Designing a minibinder against SsrA-binding protein

A glycine lay in one strand of the binding site on bacterial SsrA-binding protein, presenting bare backbone where its neighbours presented side chains. A 94-residue minibinder was modelled against this site and altered by swaps that a script chose. All structures and effects on binding were computed rather than measured, and they may be mistaken.

Target sequence: MKIVNKKATFDYTISERLEAGIQLTGAEVKSIRSGHASLEGSFVRVIGSEAYLVNAQIFPFQYARPEGYDPKRTRKLLLHRRELISLHSKSEGAHLTLVPLSWYTKGPFIKLEIGVAKGKKEYEKRETIKKRDHRRELEKEYRGKVR

Starting binder: EEEEDEDNLVNISFPYELDEGLSAEDFPSGSADLTAEVNPETGIVRITLRKKGSDKTLVIEVPVTLENLGEALNVFVEPDSDDSLWIAVTIRLQ

Backbone model:
């Protein structure tokens, strides 16, 4: 099973891709294998020698609902030491954006694909958002005439 | 019970860079004896990979940020590149 962040290529131009490991509960793994998770709106932060997946959501599996579970808990990512050093060095000198692209399983391994984006084109992003917002306003106006 | 075992498990997957002089071919599950021990007070998981038929041993320590860690159940290792491994560990919570 592979969970794809469909909006990532809309919002960013991806120049590199990395694989990261992650620590998950058995229930979270089952949710991911069943496609019950979302990368929408998530991002990766590098702080010192550590990387974190923030704002990603793993929905509780139907019959396993531990009390106090936060579907959007921040999760530590595990990368090669050389990759962490490279990302940390790049983030100090550039506007580096790390975007989760997909979440998938390979045998016993749980992997997150991370895209490196060197600044999404802001003018292109703004133009796309404006076109999308304009279309949504027209659709709302049209629906608002129905009683 | 067996259907509740998944709620009592933690799965950790990570890549690991080998030091000079070590080969990724020496440590996958078919080539090495794999064990893991959990220190519940520190949350450190100590994974030992011993090449079959050799004194070559690799010890990896991974801090785990979850509470109530218990026994390590399974360790899986496969090559990632000539000088790195992918490692997965399953740990029971208490």

The binder's first strand paired with the target's backbone at Ile22, Leu24 and Gly26. A binder loop lay beside the target's Gln23, and the fifth and sixth strands faced its Glu19, Gly21 and Phe109. Each round altered the baseline, the best design up to that point, and was judged against it.

Round 1 introduced S13K/P63Q, and the variant ranked far lower than the baseline. In the first strand, Ser13 had paired with the target's Ile22 and hydrogen-bonded to the backbone of its Ile110, while binder Pro63 had only grazed target Gln23. The variant could not be placed reliably, so its contacts were unknown. Lysine may have been too long for the serine's space, but neither swap was tested alone.

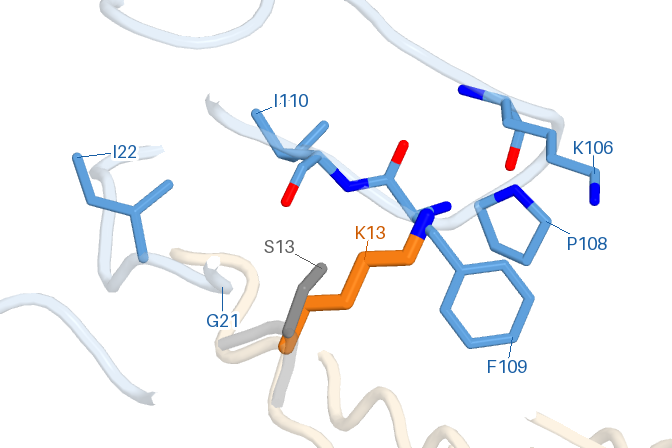
S13K, overlaid on the earlier pose, with the old side chain gray, the new one orange, and target residues including Ile22 and Ile110 blue. These views use one predicted model apiece and draw its polar contacts as dashes; the text counts only contacts that most of the models share.

In round 2, F14E/W86T greatly underperformed in silico. The binder's Phe14 had rested against target Leu78, and its Trp86, in the sixth strand, had covered target Glu19, Ala20, Gly21, Phe109 and Lys111. Again no dependable complex emerged. Removing both aromatic rings probably cost too much nonpolar contact.

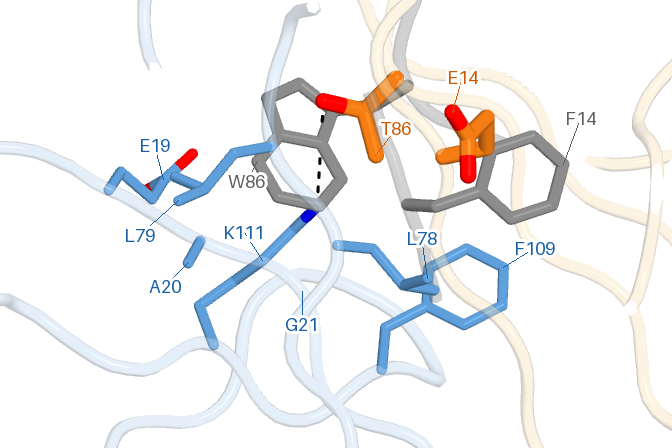
F14E/W86T with target Gly21, Leu78 and Phe109.

Round 3 tested S13M alone, which was predicted to bind more weakly. Methionine kept the backbone pairing with target Ile22 and touched Phe109 and Ile110, but the hydrogen bond to the Ile110 backbone disappeared. Its nonpolar bulk apparently did not make up for serine's hydroxyl.

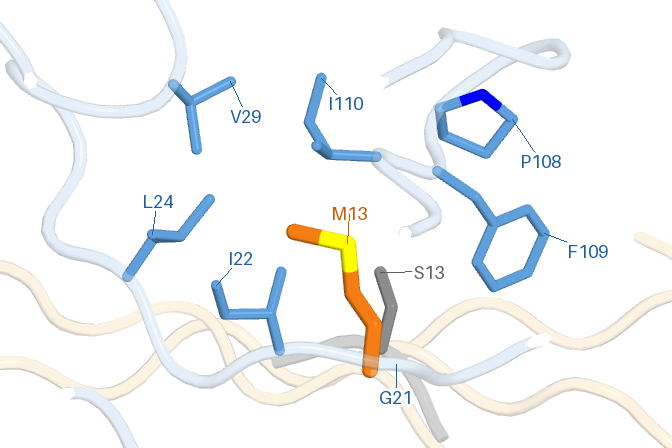
S13M beside target Ile22, Phe109 and Ile110.

N11H, in round 4, ranked higher and became the baseline. Like asparagine, histidine at this first-strand position paired with the backbone of target Leu24 and leaned on Val29, but it also reached Ile110. The ring may have covered this nonpolar patch better than the smaller amide.

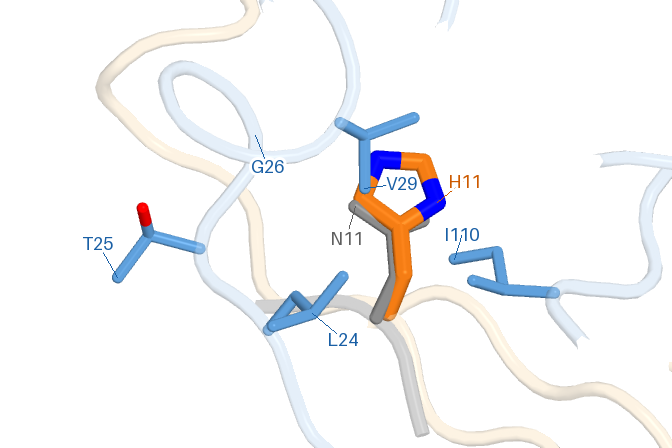
N11H with target Leu24, Val29 and Ile110.

Round 5 brought Y16Q/D80L, which was expected to reduce affinity sharply. Binder position 16 only brushed target His80 before and after. In the fifth strand, Asp80 had hydrogen-bonded to that histidine while lying near the like charge of target Glu19, and leucine scarcely reached either. Losing the bond may have outweighed any relief of repulsion, though the tyrosine could also have mattered.

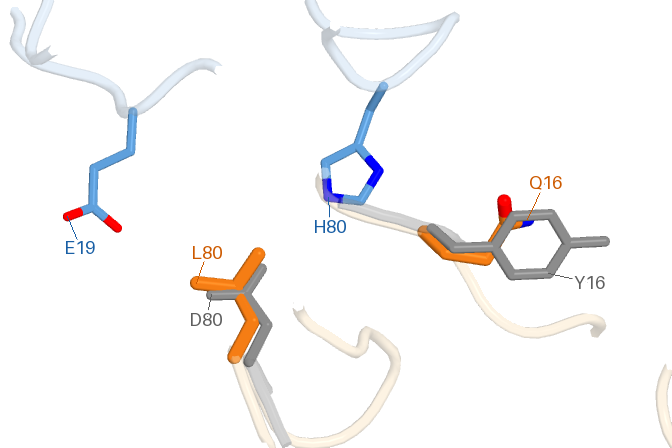
Y16Q/D80L near target Glu19 and His80.

The swap in round 6, L66F, outperformed the baseline in silico and was carried forward with N11H. From the binder loop, leucine had merely skimmed target Gln23, Leu24 and Thr25, whereas phenylalanine settled against them. Its broad ring probably filled a gap. Elsewhere, binder Glu6 gained backbone hydrogen bonds with target Gly26 and Ala27, and binder Thr65 met target Lys76, although binder His11 lost touch with target Ile110.

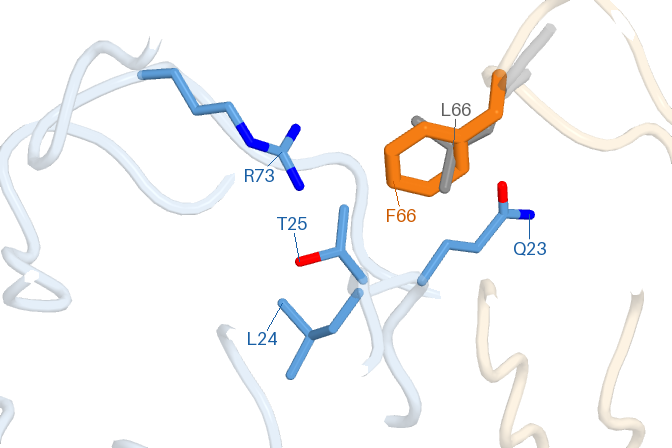
L66F beside target Gln23, Leu24 and Thr25.

With D83Q/W86N, round 7 ranked much lower. The binder's Asp83 had formed a salt bridge with target Arg82, and glutamine found no lasting partner. Asn86 touched target Phe109 and hydrogen-bonded to Lys111 but no longer covered Glu19, Ala20 and Gly21. Either loss could have contributed.

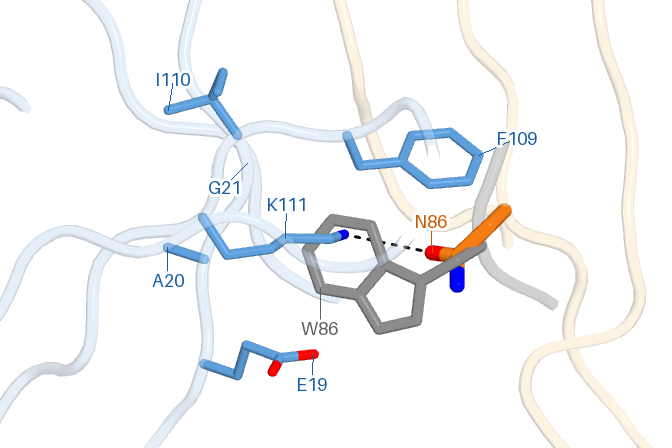
W86N with target Glu19, Gly21, Phe109 and Lys111.

Round 8 made the single swap W86M, and the design was predicted to bind far more weakly. Methionine still met target Phe109 and Lys111 but left the stretch from Glu19 to Gly21, and a salt bridge between binder Glu6 and target Lys30 also vanished. Hydrophobicity alone seemed insufficient. A flat indole can lie on the backbone that a glycine leaves accessible, which would explain why every smaller replacement fared poorly.

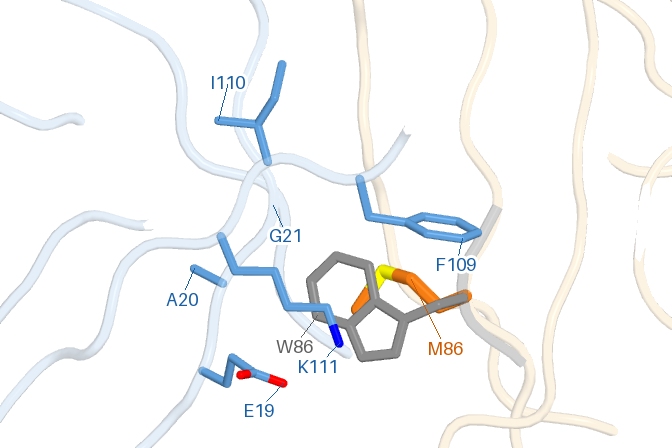
W86M with target Ala20, Gly21, Phe109 and Lys111.

In round 9, H11W/S13M ranked about level with the baseline and was not kept. Both residues retained their backbone pairing. Trp11 added contact with target Pro108, while Met13 reached target Leu24 but again gave up the hydrogen bond to Ile110. Since S13M alone had ranked lower, tryptophan may have compensated, although the baseline had changed in between.

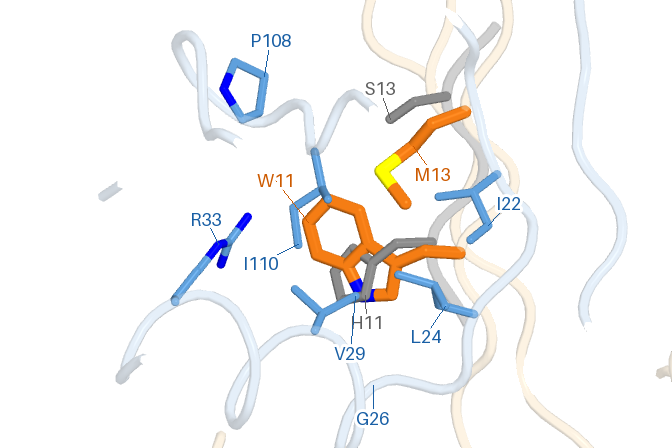
H11W/S13M among target Leu24, Val29, Pro108 and Ile110.

F66Y/E78D, in round 10, left predicted affinity essentially unchanged, so the baseline stood. Tyr66 preserved the ring's packing and added hydrogen bonds to target Arg73 and the backbone of Gln23. Binder position 78 touched target Phe109 with either acid. The new bonds may only have replaced bonds to water, or the two swaps may have cancelled.

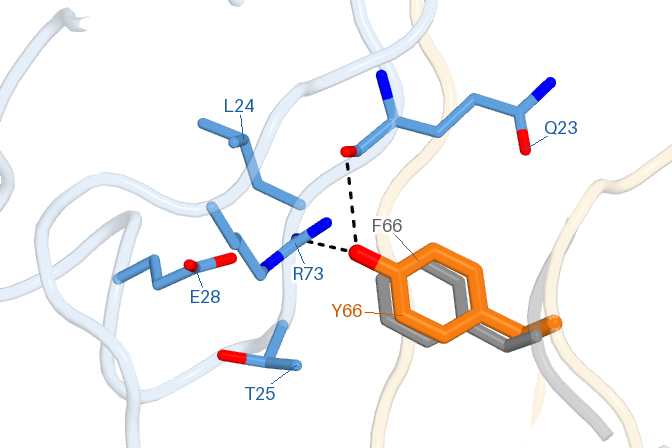
F66Y beside target Gln23, Thr25 and Arg73.

Round 11 combined F14D/A88S and underperformed in silico. Binder position 14 still met target Leu78, and position 88 still met target Pro108 and Phe109, so no lost partner explained the result. A plausible cost was placing a charge and a hydroxyl against nonpolar surfaces, where they would shed water for little return.

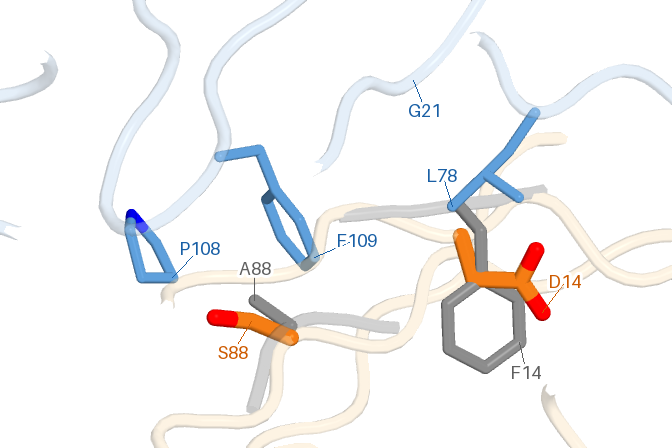
F14D/A88S with target Leu78, Pro108 and Phe109.

For T65H in round 12, the ranking hardly moved, and the swap was dropped. This loop residue kept its backbone hydrogen bond to target Gln23, while its side-chain hydrogen bond shifted from Gln23 to Lys76. The exchange appeared to be an even one.

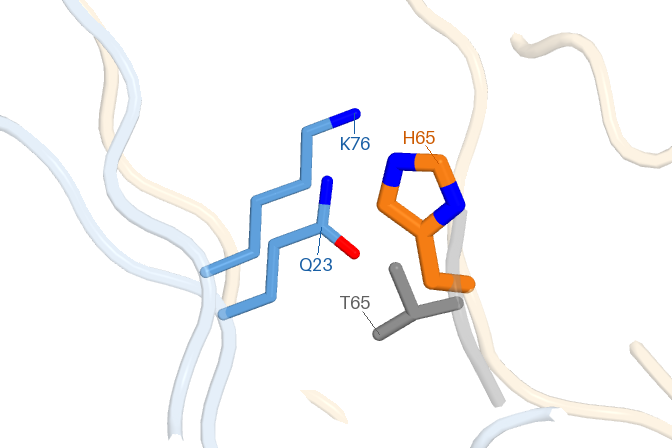
T65H near target Gln23 and Lys76.

Round 13 introduced S13T/T65V, which was predicted to bind more tightly and joined the baseline. Thr13 preserved serine's hydrogen bonds to target Ile22 and Ile110 and, with an extra methyl group, also touched Gly21. Val65 kept its backbone bond to target Gln23 and traded the side-chain bond for packing. Elsewhere, binder Phe76 gained target Phe109, and binder Glu6 lost its salt bridge to target Lys30. A closer fit was a likely reason for the gain, but neither swap could be credited separately.

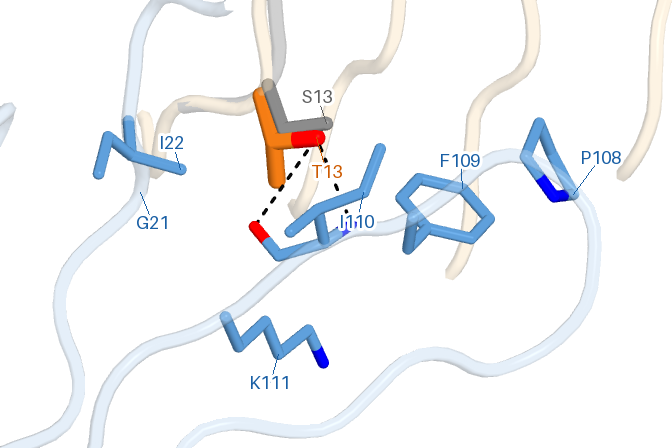
S13T with target Gly21, Ile22, Phe109 and Ile110.

D80Y/A88M, in round 14, was expected to reduce affinity. Tyr80 lay against target Glu19 and His80 but lacked aspartate's hydrogen bond to the histidine, as leucine had earlier. Met88 met the same target residues as alanine, Pro108 and Phe109. The missing bond or crowding by methionine might have been responsible.

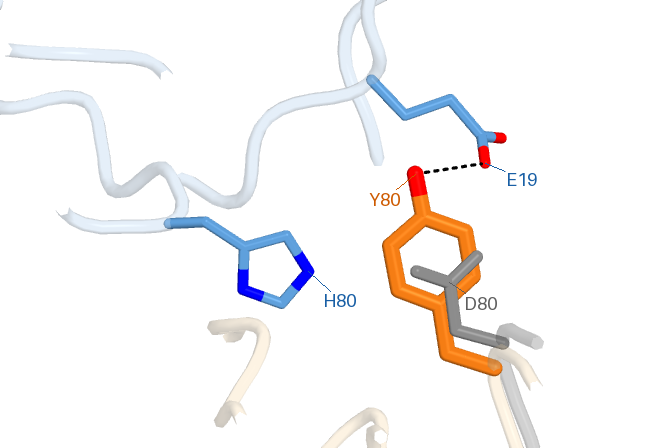
D80Y beside target Glu19 and His80.

Round 15 tested S84D, which performed much like the baseline in silico and was not adopted. Serine, in the sixth strand, had hardly reached target His80, whereas aspartate pressed against it and formed a salt bridge with target Arg82. Binder Asp80 meanwhile lost its hydrogen bond to that histidine, perhaps offsetting the gain.

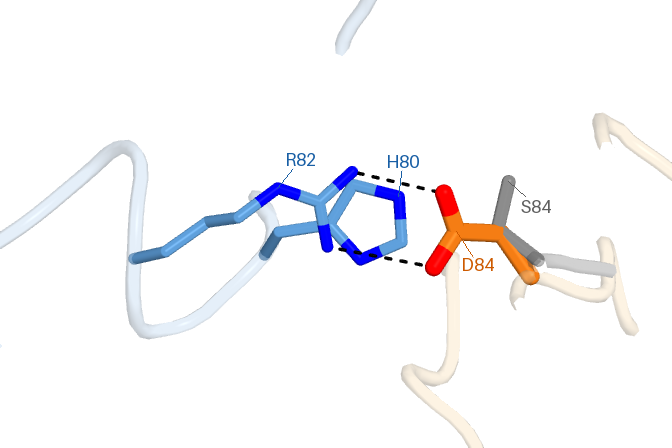
S84D near target His80 and Arg82.

The best design came from round 13 and carried N11H/S13T/T65V/L66F. It ranked far higher than the starting binder, and its interface was predicted with confidence.

Final binder: EEEEDEDNLVHITFPYELDEGLSAEDFPSGSADLTAEVNPETGIVRITLRKKGSDKTLVIEVPVVFENLGEALNVFVEPDSDDSLWIAVTIRLQ

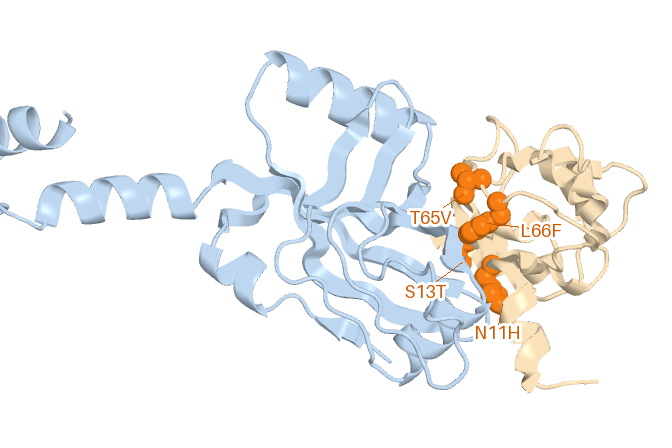
The final complex, with the target pale blue, the binder pale orange, and the side chains changed by N11H/S13T/T65V/L66F as orange spheres.

Against this target, the predictions favored a binder strand paired with the backbone of Ile22, Leu24 and Gly26, supported by aromatic rings. The clearest preferences were for binder Trp86 over target Glu19 to Gly21, and for a ring at binder position 66 against target Gln23 to Thr25. Within the paired strand, they favored a ring such as histidine at position 11, beside target Val29, and a small hydroxyl-bearing residue at position 13, able to bond to the backbone of target Ile110.

Less certainly, because the evidence came from paired swaps, they favored binder Phe14 on target Leu78, Val65 by target Gln23, Ala88 by target Pro108 and Phe109, and Asp80 bonded to target His80. Extra polar contacts with the target's arginines brought no clear predicted benefit. The changes to avoid were a smaller side chain at binder position 86, a long one at 13 and, more tentatively, polar groups at 14 and 88 or loss of the hydrogen bond at 80.